Student: The target is the DUF3887 domain-containing protein from Aquimarina, and the binder is a nanobody. What are the two sequences?

Tutor: Residues are numbered straight along each chain as shown, not by an antibody scheme.

Target sequence: MKHTLILLFSTVLSMTITAQEADAYKKVTTSFTEHFNQQDAAAIFELYTPETQNDITKEGVAAFVKGCYSQFGKLTQTEFQNTSGKVHTYTATFEKASLSMELLLDDQDKIISIQFDQL

Starting nanobody, the first incumbent (best design so far): EVQLVESGGGLVQPGGSLRLSCAASGVIFFYSEMGWFRQAPGKGREFVATHPPVSSASRTNYADSVKGRFTISRDNAGNSVYLQMNSLRAEDTAVYYCLFRKINPFRPEENIDYWGQGTQVTVSS

Predicted starting complex, target first:
Amino acid sequence: MKHTLILLFSTVLSMTITAQEADAYKKVTTSFTEHFNQQDAAAIFELYTPETQNDITKEGVAAFVKGCYSQFGKLTQTEFQNTSGKVHTYTATFEKASLSMELLLDDQDKIISIQFDQL
Amino acid sequence: EVQLVESGGGLVQPGGSLRLSCAASGVIFFYSEMGWFRQAPGKGREFVATHPPVSSASRTNYADSVKGRFTISRDNAGNSVYLQMNSLRAEDTAVYYCLFRKINPFRPEENIDYWGQGTQVTVSS
Repeated sequence: MKHTLILLFSTVLSMTITAQEADAYKKVTTSFTEHFNQQDAAAIFELYTPETQNDITKEGVAAFVKGCYSQFGKLTQTEFQNTSGKVHTYTATFEKASLSMELLLDDQDKIISIQFDQL
Repeated sequence: EVQLVESGGGLVQPGGSLRLSCAASGVIFFYSEMGWFRQAPGKGREFVATHPPVSSASRTNYADSVKGRFTISRDNAGNSVYLQMNSLRAEDTAVYYCLFRKINPFRPEENIDYWGQGTQVTVSS
């Protein structure tokens, strides 16, 4: 009779803290994408916190949206990459370029800051 | 990266005018300042004027020595900043540098400054 050797593999669970996209951030990036592609700067302005709205203008957001759309075209995808604290980092794919996008929301799911950078 | 091309420097008489231009190319960071600094021979680089981020409600800022004589403006469609310099004086003689400051609102110590190569302004009779 052959001896059956049962090898128990101990999986050492290397605990990596896997960053997860918060649901609120997914909703905000979806809304931003829709409004950006419609060039609806007023709707984008309304995504910001009341505090940030005191520091920016609707006209300035309109210029930003128009400039970014002219430079890169439609925003076709936002792909979650990681977090650092509450800051979420995405790859934002436009028709003409892919950029890094950092997003920070407040406790009421309003945008404190959104920033694009080269990958 | 952001690349900056300056133009418009030259030799003028006291009381004259010049218009400096700076064109930014590459990926444009929309939470960014643009501005002008200058450096006279043997001195440190000094602030002249800034234009706030495109979306900002903040105002342009000027060094006290140039207020009322210099005007900064920004053309977001061309990603350009301009410095209209009027009533020029001998003390305005310097190399003028365009600044593009990418602001990291999460970690301000990680702001990235991009500089042009400079354009000479000489005010002399």

The structures and the effects on binding alike come from computer prediction; they are plausible estimates, and nothing here has been measured.

Student: Take F29L/S55N first. In the binder's CDR1, F29 lies against the target's F116 and D117. In CDR2, S55 touches the target's I56 and pairs backbone to backbone with T57. Does this mutant gain or lose affinity compared with the incumbent?

Tutor: Neither; predicted affinity is conserved, and the incumbent stays. L29 has no lasting contact with the target. N55 keeps the backbone pairing with T57 and now rests on G60 instead of I56. Perhaps small losses and gains cancel, but the two substitutions came together and can't be separated.

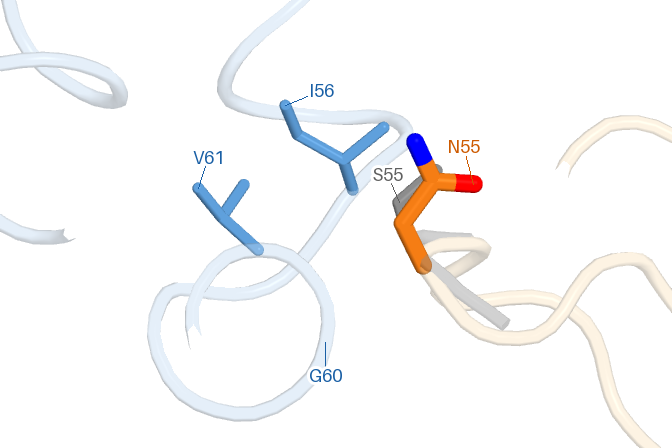
S55N in the binder, with the old side chain in gray, the new one in orange, and the target's I56, G60 and V61 in blue. In every panel, a dashed line is a polar contact in that particular model; the text goes by what most predictions agree on, which may be fewer bonds.

Student: Next is S56H, also in CDR2. S56 only grazes the target's D55 and I56. Suppose the histidine were present: would this become a poorer binder?

Tutor: No, it is predicted to be about as good as before, so the incumbent is unchanged. H56 does sit firmly against D55 and I56, but the neighbouring A57 gives up its own contacts with those same two residues. The larger side chain seems to replace contacts more than add them.

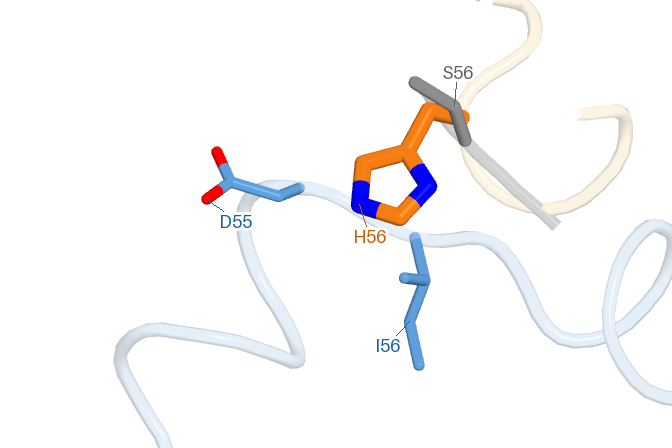
S56H in the binder, beside the target's D55 and I56.

Student: Now S58K, at the far side of the same loop. S58 makes only slight contact with the target's D55. Which direction does binding move with a lysine there?

Tutor: Nowhere; predicted binding stays flat, and the incumbent is kept. A positive lysine near a negative aspartate might suggest a salt bridge, but none forms in the model: K58 has no lasting contact with the target. Opposite charges in the same neighbourhood are probably not enough if the side chain doesn't settle.

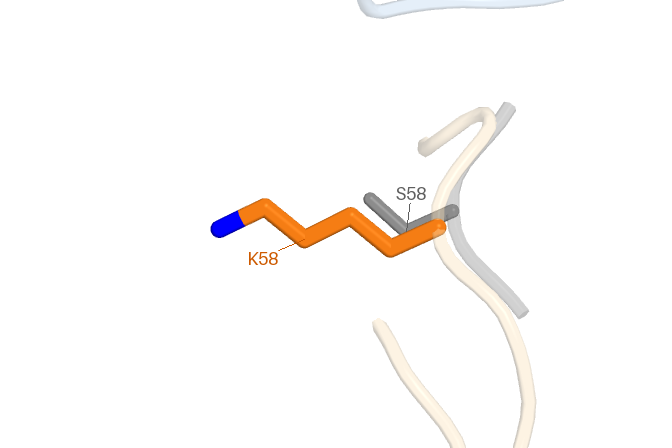
S58K in the binder, with no target residue close enough to be drawn.

Student: Then I28N/Y31H, both in CDR1. I28 rests on the target's Q71, and Y31 on Q115. What is the net effect on binding when the incumbent is altered this way?

Tutor: A large net loss in predicted binding, so the incumbent stands. The model can't place either new side chain reliably, so there are no new contacts to read. One plausible factor is that N28 puts a polar group where a greasy one sat, but the pair doesn't show how much each substitution costs.

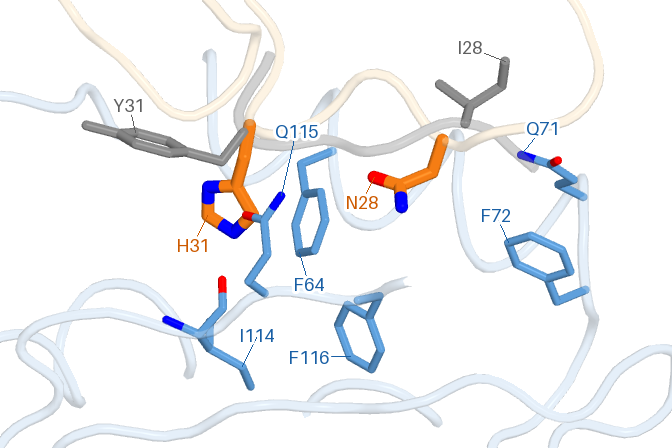
I28N/Y31H in the binder, laid onto the earlier design's pose, with the target's F64, Q71, F72, I114, Q115 and F116.

Student: Back to CDR2 with S56N/S58A. Both serines have only light contact: S56 with the target's D55 and I56, S58 with D55. Would this mutant be a stronger or a weaker candidate?

Tutor: Weaker, it seems from the prediction, and the incumbent remains. Neither new side chain is placed with any certainty, so the contacts don't explain the loss. Nor can it be assigned to one of the two substitutions.

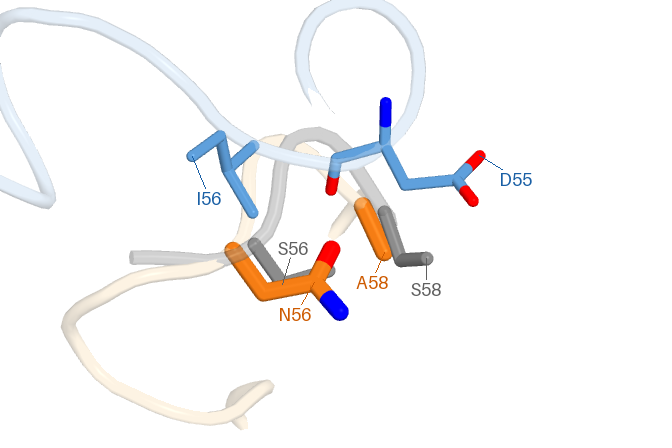
S56N/S58A in the binder, near the target's D55 and I56.

Student: What about I28T by itself? I28 still lies on the target's Q71. What's the verdict?

Tutor: Unfavourable, with much weaker predicted binding; the incumbent holds its place. T28 has no dependable position in the model. This time the substitution is alone, so the loss belongs to it. Threonine is smaller than isoleucine and carries a polar hydroxyl, and that polarity may be what suits this spot badly.

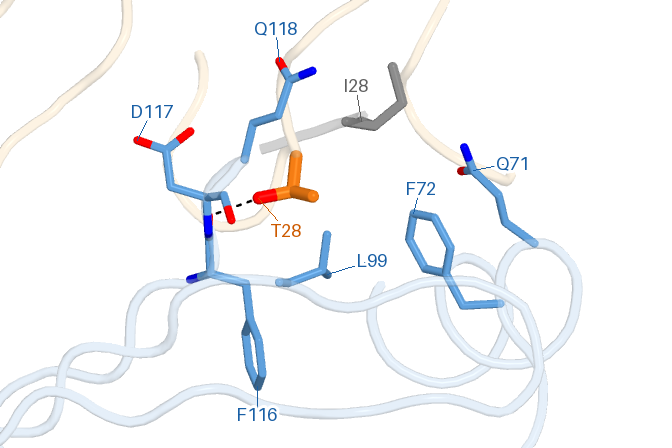
I28T in the binder, with the target's Q71, F72, L99, F116, D117 and Q118.

Student: S55 comes up again, now as S55M. The serine touches the target's I56 and pairs with T57 through the backbone. Does the methionine mutant gain or lose affinity?

Tutor: It gains a great deal of predicted affinity and becomes the new incumbent. M55 keeps the backbone pairing with T57 and spreads over I56, G60, V61 and F64. Elsewhere, the side chain of Y31 gains a hydrogen bond to the backbone of the target's I114. The likely reason is size and greasiness: a long nonpolar side chain covers a nonpolar patch that serine is too short to reach.

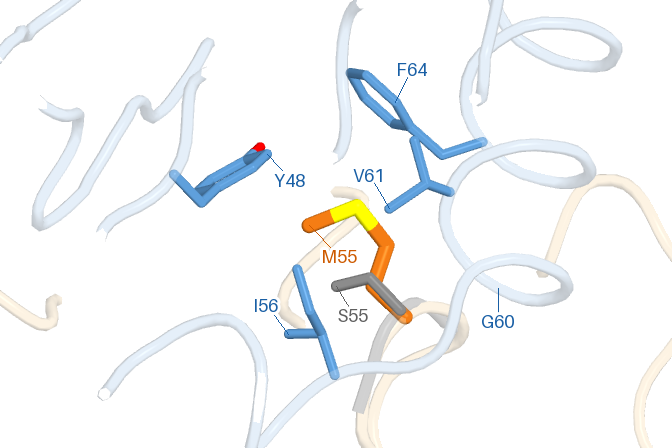
S55M in the binder, with the target's Y48, I56, G60, V61 and F64.

Student: Moving to CDR3, consider I103T/N104Y. I103 has a backbone hydrogen bond to the target's Q115, and N104 just brushes Q115. Would this make the incumbent a poorer binder?

Tutor: No, about as good as before by prediction, and it isn't carried forward. T103 keeps the backbone bond to Q115, as a bond that doesn't use the side chain can. Y104 forms a hydrogen bond to D117. In CDR1, G26 gains a backbone bond to Q118, and I28 reaches L99 and D117. Why these additions bring no predicted benefit isn't clear from the contacts.

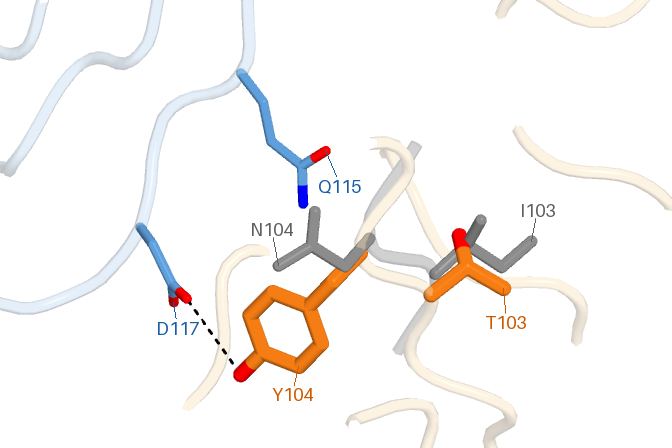
I103T/N104Y in the binder, beside the target's Q115 and D117.

Student: Two more in CDR3: P105R/R107H. P105 rests on the target's Q115, while R107 forms a salt bridge with E102. Which direction does binding move?

Tutor: Upward, according to the prediction, and this mutant becomes the incumbent. R105 makes a backbone hydrogen bond to Q115. H107 gives up the salt bridge but hydrogen-bonds to E102 and lies against it. Nearby, F106 adds contact with I114, and I28 touches L99 and Q118. The gain may come from this broader set of contacts, though it belongs to the pair, not to either substitution alone.

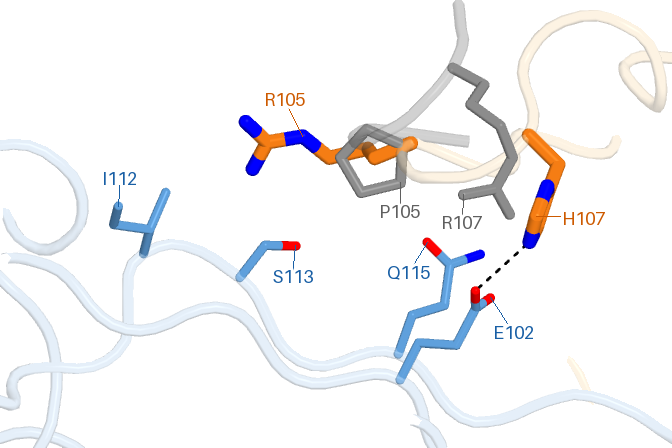
P105R/R107H in the binder, with the target's E102, I112, S113 and Q115.

Student: Now F106Y/E110S. F106 is buried among the target's V87, E102, L103, L104, S113, I114 and Q115. E110 sits near D117, negative beside negative. What is the net effect?

Tutor: A large net loss in predicted binding; the incumbent stays. Y106 keeps only L104 from the old set and adds the target's I112, while S110 has no lasting contact. R105 gains a salt bridge with D55, yet I28, Y31 and V54 lose contacts with Q118, Q115 and A63. Tyrosine's hydroxyl may fit poorly among such greasy neighbours, but with two substitutions that remains a suspicion.

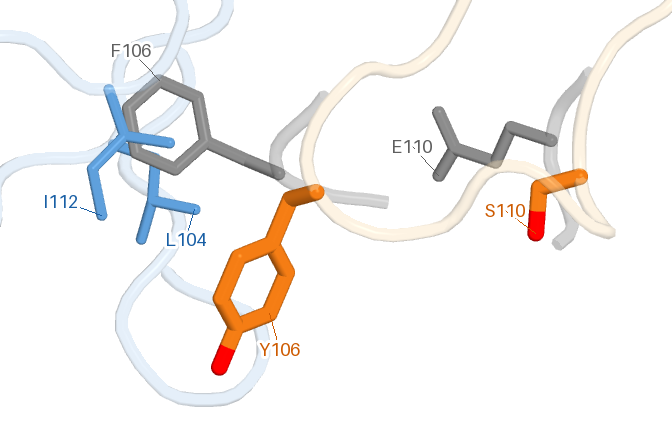
F106Y/E110S in the binder, with the old binder laid onto the new pose and the target's L104 and I112 shown.

Student: How about F30L/N104Y? F30, in CDR1, packs against the target's F64, G67 and C68. N104 hydrogen-bonds to D117. Is this a stronger or a weaker candidate?

Tutor: Weaker, the prediction suggests, so the incumbent is kept. L30 holds on to F64 alone, and Y104 only skims Q115 and D117. Y31 gains F64, but I28, V54 and F106 lose contacts with Q118, A63 and L103. N104Y was neutral earlier when paired with I103T, so F30L is the likelier culprit: leucine is smaller and lacks the aromatic ring. That earlier test used a different incumbent, so some doubt remains.

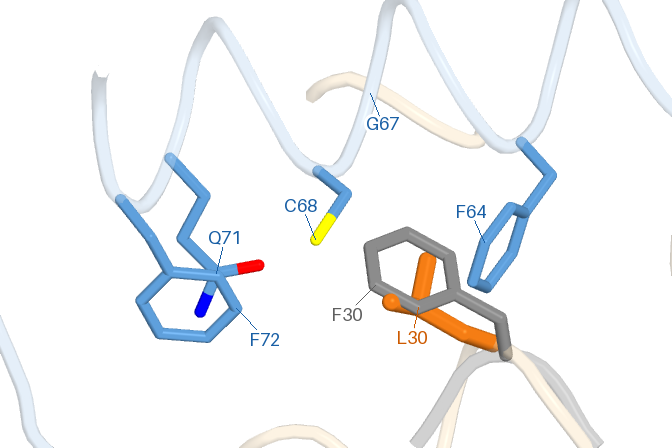
F30L in the binder, with the target's F64, G67, C68, Q71 and F72.

Student: In CDR2, V54I/A57S. V54 leans on the target's A63. A57 pairs with D55 through the backbone and touches D55 and I56. What's the verdict?

Tutor: Neutral. Predicted binding is unchanged, and so is the incumbent. I54 keeps A63 and adds G60. S57 keeps everything A57 had, and its side chain also hydrogen-bonds to the backbone of N54 and D55. I28 loses Q118. Both replacements are close in size to the originals, which probably explains why so little changes.

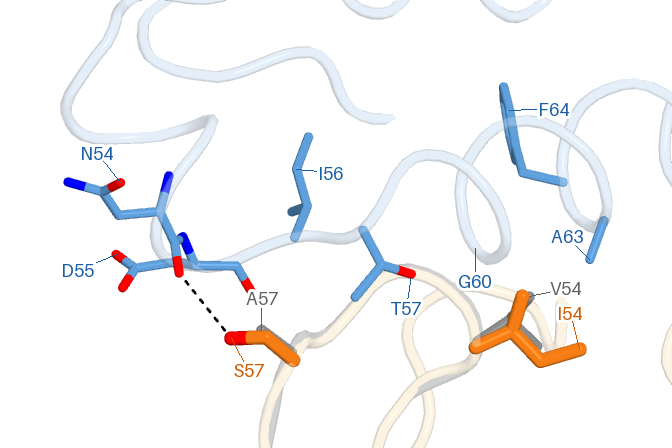
V54I/A57S in the binder, with the target's N54, D55, I56, T57, G60, A63 and F64.

Student: V54 again, this time in V54L/F106L. V54 touches the target's A63, and F106 still has its seven neighbours, from V87 to Q115. Does this mutant gain or lose affinity?

Tutor: It loses predicted affinity, and the incumbent stays. L54 makes only glancing contact with T57, G60 and A63. L106 loses L103 and I114. Beyond those positions, Y31 no longer rests on Q115, R105 loses its backbone bond to Q115, and H107 no longer packs against E102. Leucine probably fills the F106 site less well than the larger aromatic ring, though V54L may share the blame.

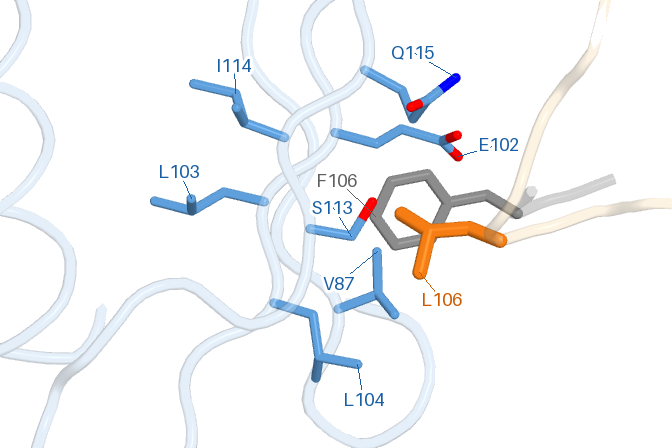
F106L in the binder, with the target's V87, E102, L103, L104, S113, I114 and Q115.

Student: I28L, on its own. I28 now lies against the target's F72, L99, D117 and Q118. Would leucine make a poorer binder?

Tutor: No, one predicted to be about as good, so the incumbent doesn't change. L28 keeps F72, L99 and D117, and exchanges Q118 for F116. One greasy side chain replaces another of the same size, which fits the flat result.

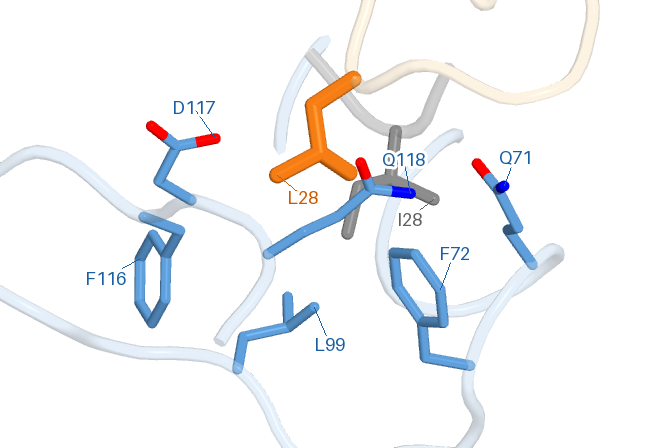
I28L in the binder, with the target's Q71, F72, L99, F116, D117 and Q118.

Student: Next, I112Y, late in CDR3. The binder's I112 has no lasting contact with the target. Which direction does binding move?

Tutor: Upward, by prediction, and this becomes the new incumbent. Y112 doesn't touch the target steadily either. What changes is in the framework: N76 gains a backbone hydrogen bond to the target's Q71, and N79 gains a hydrogen bond to the same residue. Any benefit is presumably indirect, and the contacts don't show how position 112 brings it about.

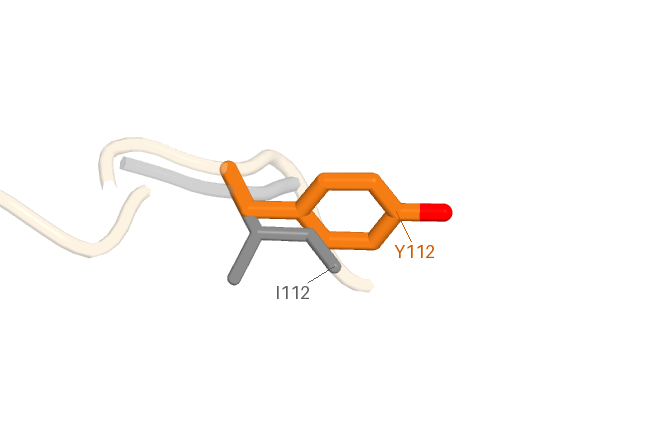
I112Y in the binder, with no target residue close enough to be drawn.

Student: Then I28G/V54T. I28 touches the target's L99, D117 and Q118, and V54 rests on A63 and F64. What is the net effect on binding?

Tutor: A net gain in predicted binding, and this mutant is the incumbent from here on. G28 makes no lasting contact, but its neighbour V27 now packs against F72, L99 and F116. T54 keeps both A63 and F64. Perhaps removing the bulky side chain at 28 lets V27 cover the greasy surface instead. The two substitutions came together, so the share of each is unknown.

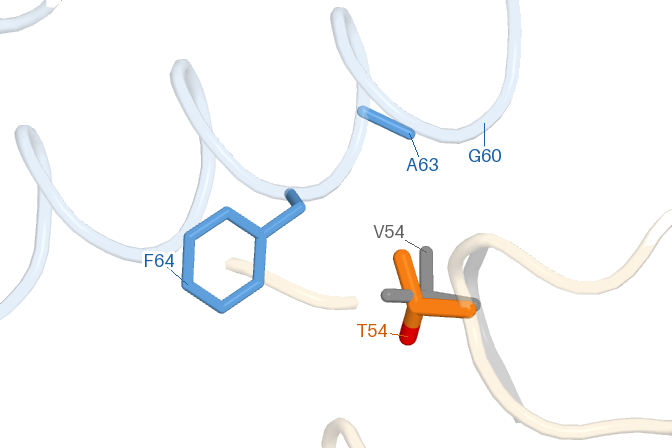
V54T in the binder, with the target's G60, A63 and F64.

Student: E110Q, alone. E110 is negative and sits near the target's negative D117. Is the mutant a stronger or a weaker candidate?

Tutor: Neither; it seems equivalent by prediction, and the incumbent stays. Q110 merely brushes D117. Removing the like charge might have been expected to help, but any repulsion here is probably weak.

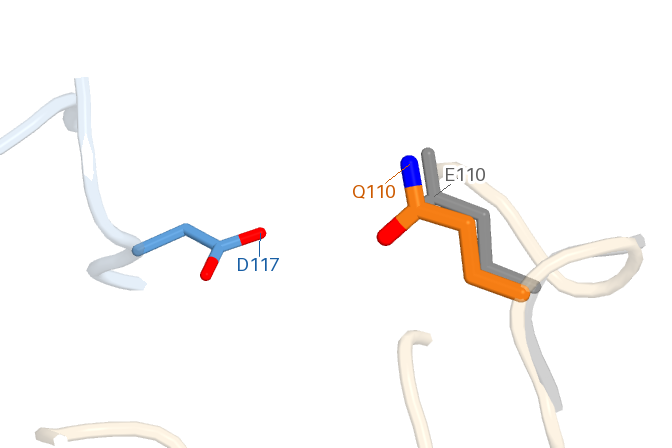
E110Q in the binder, beside the target's D117.

Student: And Y31K/A57S? Y31 packs against the target's F64, Q115 and F116, and its side chain hydrogen-bonds to the backbone of F116. A57 pairs with D55 and touches D55 and I56. What's the verdict?

Tutor: Unfavourable, with much weaker predicted binding; the incumbent is retained. K31 holds only Q115. S57 keeps A57's contacts and adds a side-chain hydrogen bond to the backbone of D55. The whole pose shifts, and V27 loses F72, L99 and F116. A57S was neutral beside V54I, so Y31K is the likelier cause: lysine is charged and has no aromatic ring to set against F64 and F116.

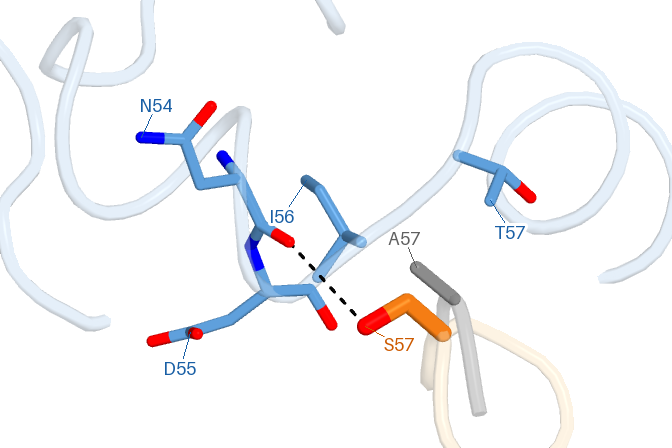
A57S in the binder, with the target's N54, D55, I56 and T57.

Student: Which design is the best overall?

Tutor: The I28G/V54T mutant, which also carries S55M, P105R/R107H and I112Y. It is predicted to bind far better than the starting nanobody.

Final nanobody sequence: EVQLVESGGGLVQPGGSLRLSCAASGVGFFYSEMGWFRQAPGKGREFVATHPPTMSASRTNYADSVKGRFTISRDNAGNSVYLQMNSLRAEDTAVYYCLFRKINRFHPEENYDYWGQGTQVTVSS

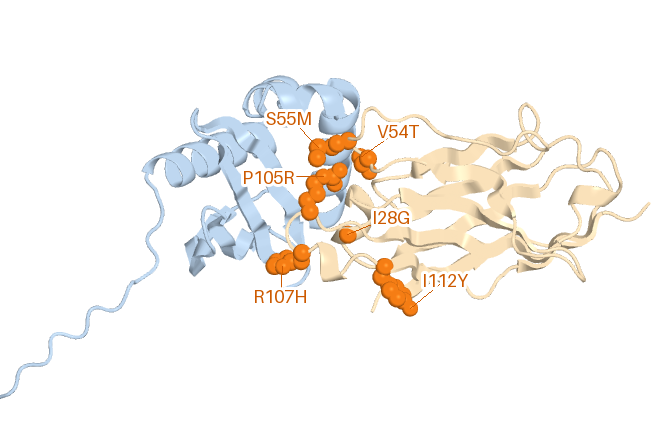
The whole final complex, with the target in pale blue, the binder in pale orange, and the side chains that differ from the start as orange spheres.

Student: So what does this target want from a binder?

Tutor: The predictions favor greasy and aromatic side chains at a few central positions. At 55, a long nonpolar methionine covers I56, G60, V61 and F64; asparagine there, tested alongside F29L, brought no gain. At 106, keep phenylalanine in its pocket around L103, L104 and I114: both mutants with a replacement there lost, though each had a second substitution. Phenylalanine at 30 and tyrosine at 31 also look worth keeping, with the same caution.

Position 28 should avoid polar side chains. Threonine alone was costly, leucine was neutral, and glycine came with a gain, though V54T was present too. With glycine there, V27 takes over the greasy contacts.

Position 54 suits a small side chain, valine or threonine, against A63 and F64; isoleucine seems tolerated. At the edges, backbone bonds from 103 and 105 to Q115 and a histidine at 107 facing E102 support the interface. Don't count on charge alone: neither S58K near D55 nor E110Q near D117 moved the prediction. Finally, I112Y is a reminder that a residue can matter without touching the target, even when the model doesn't show why.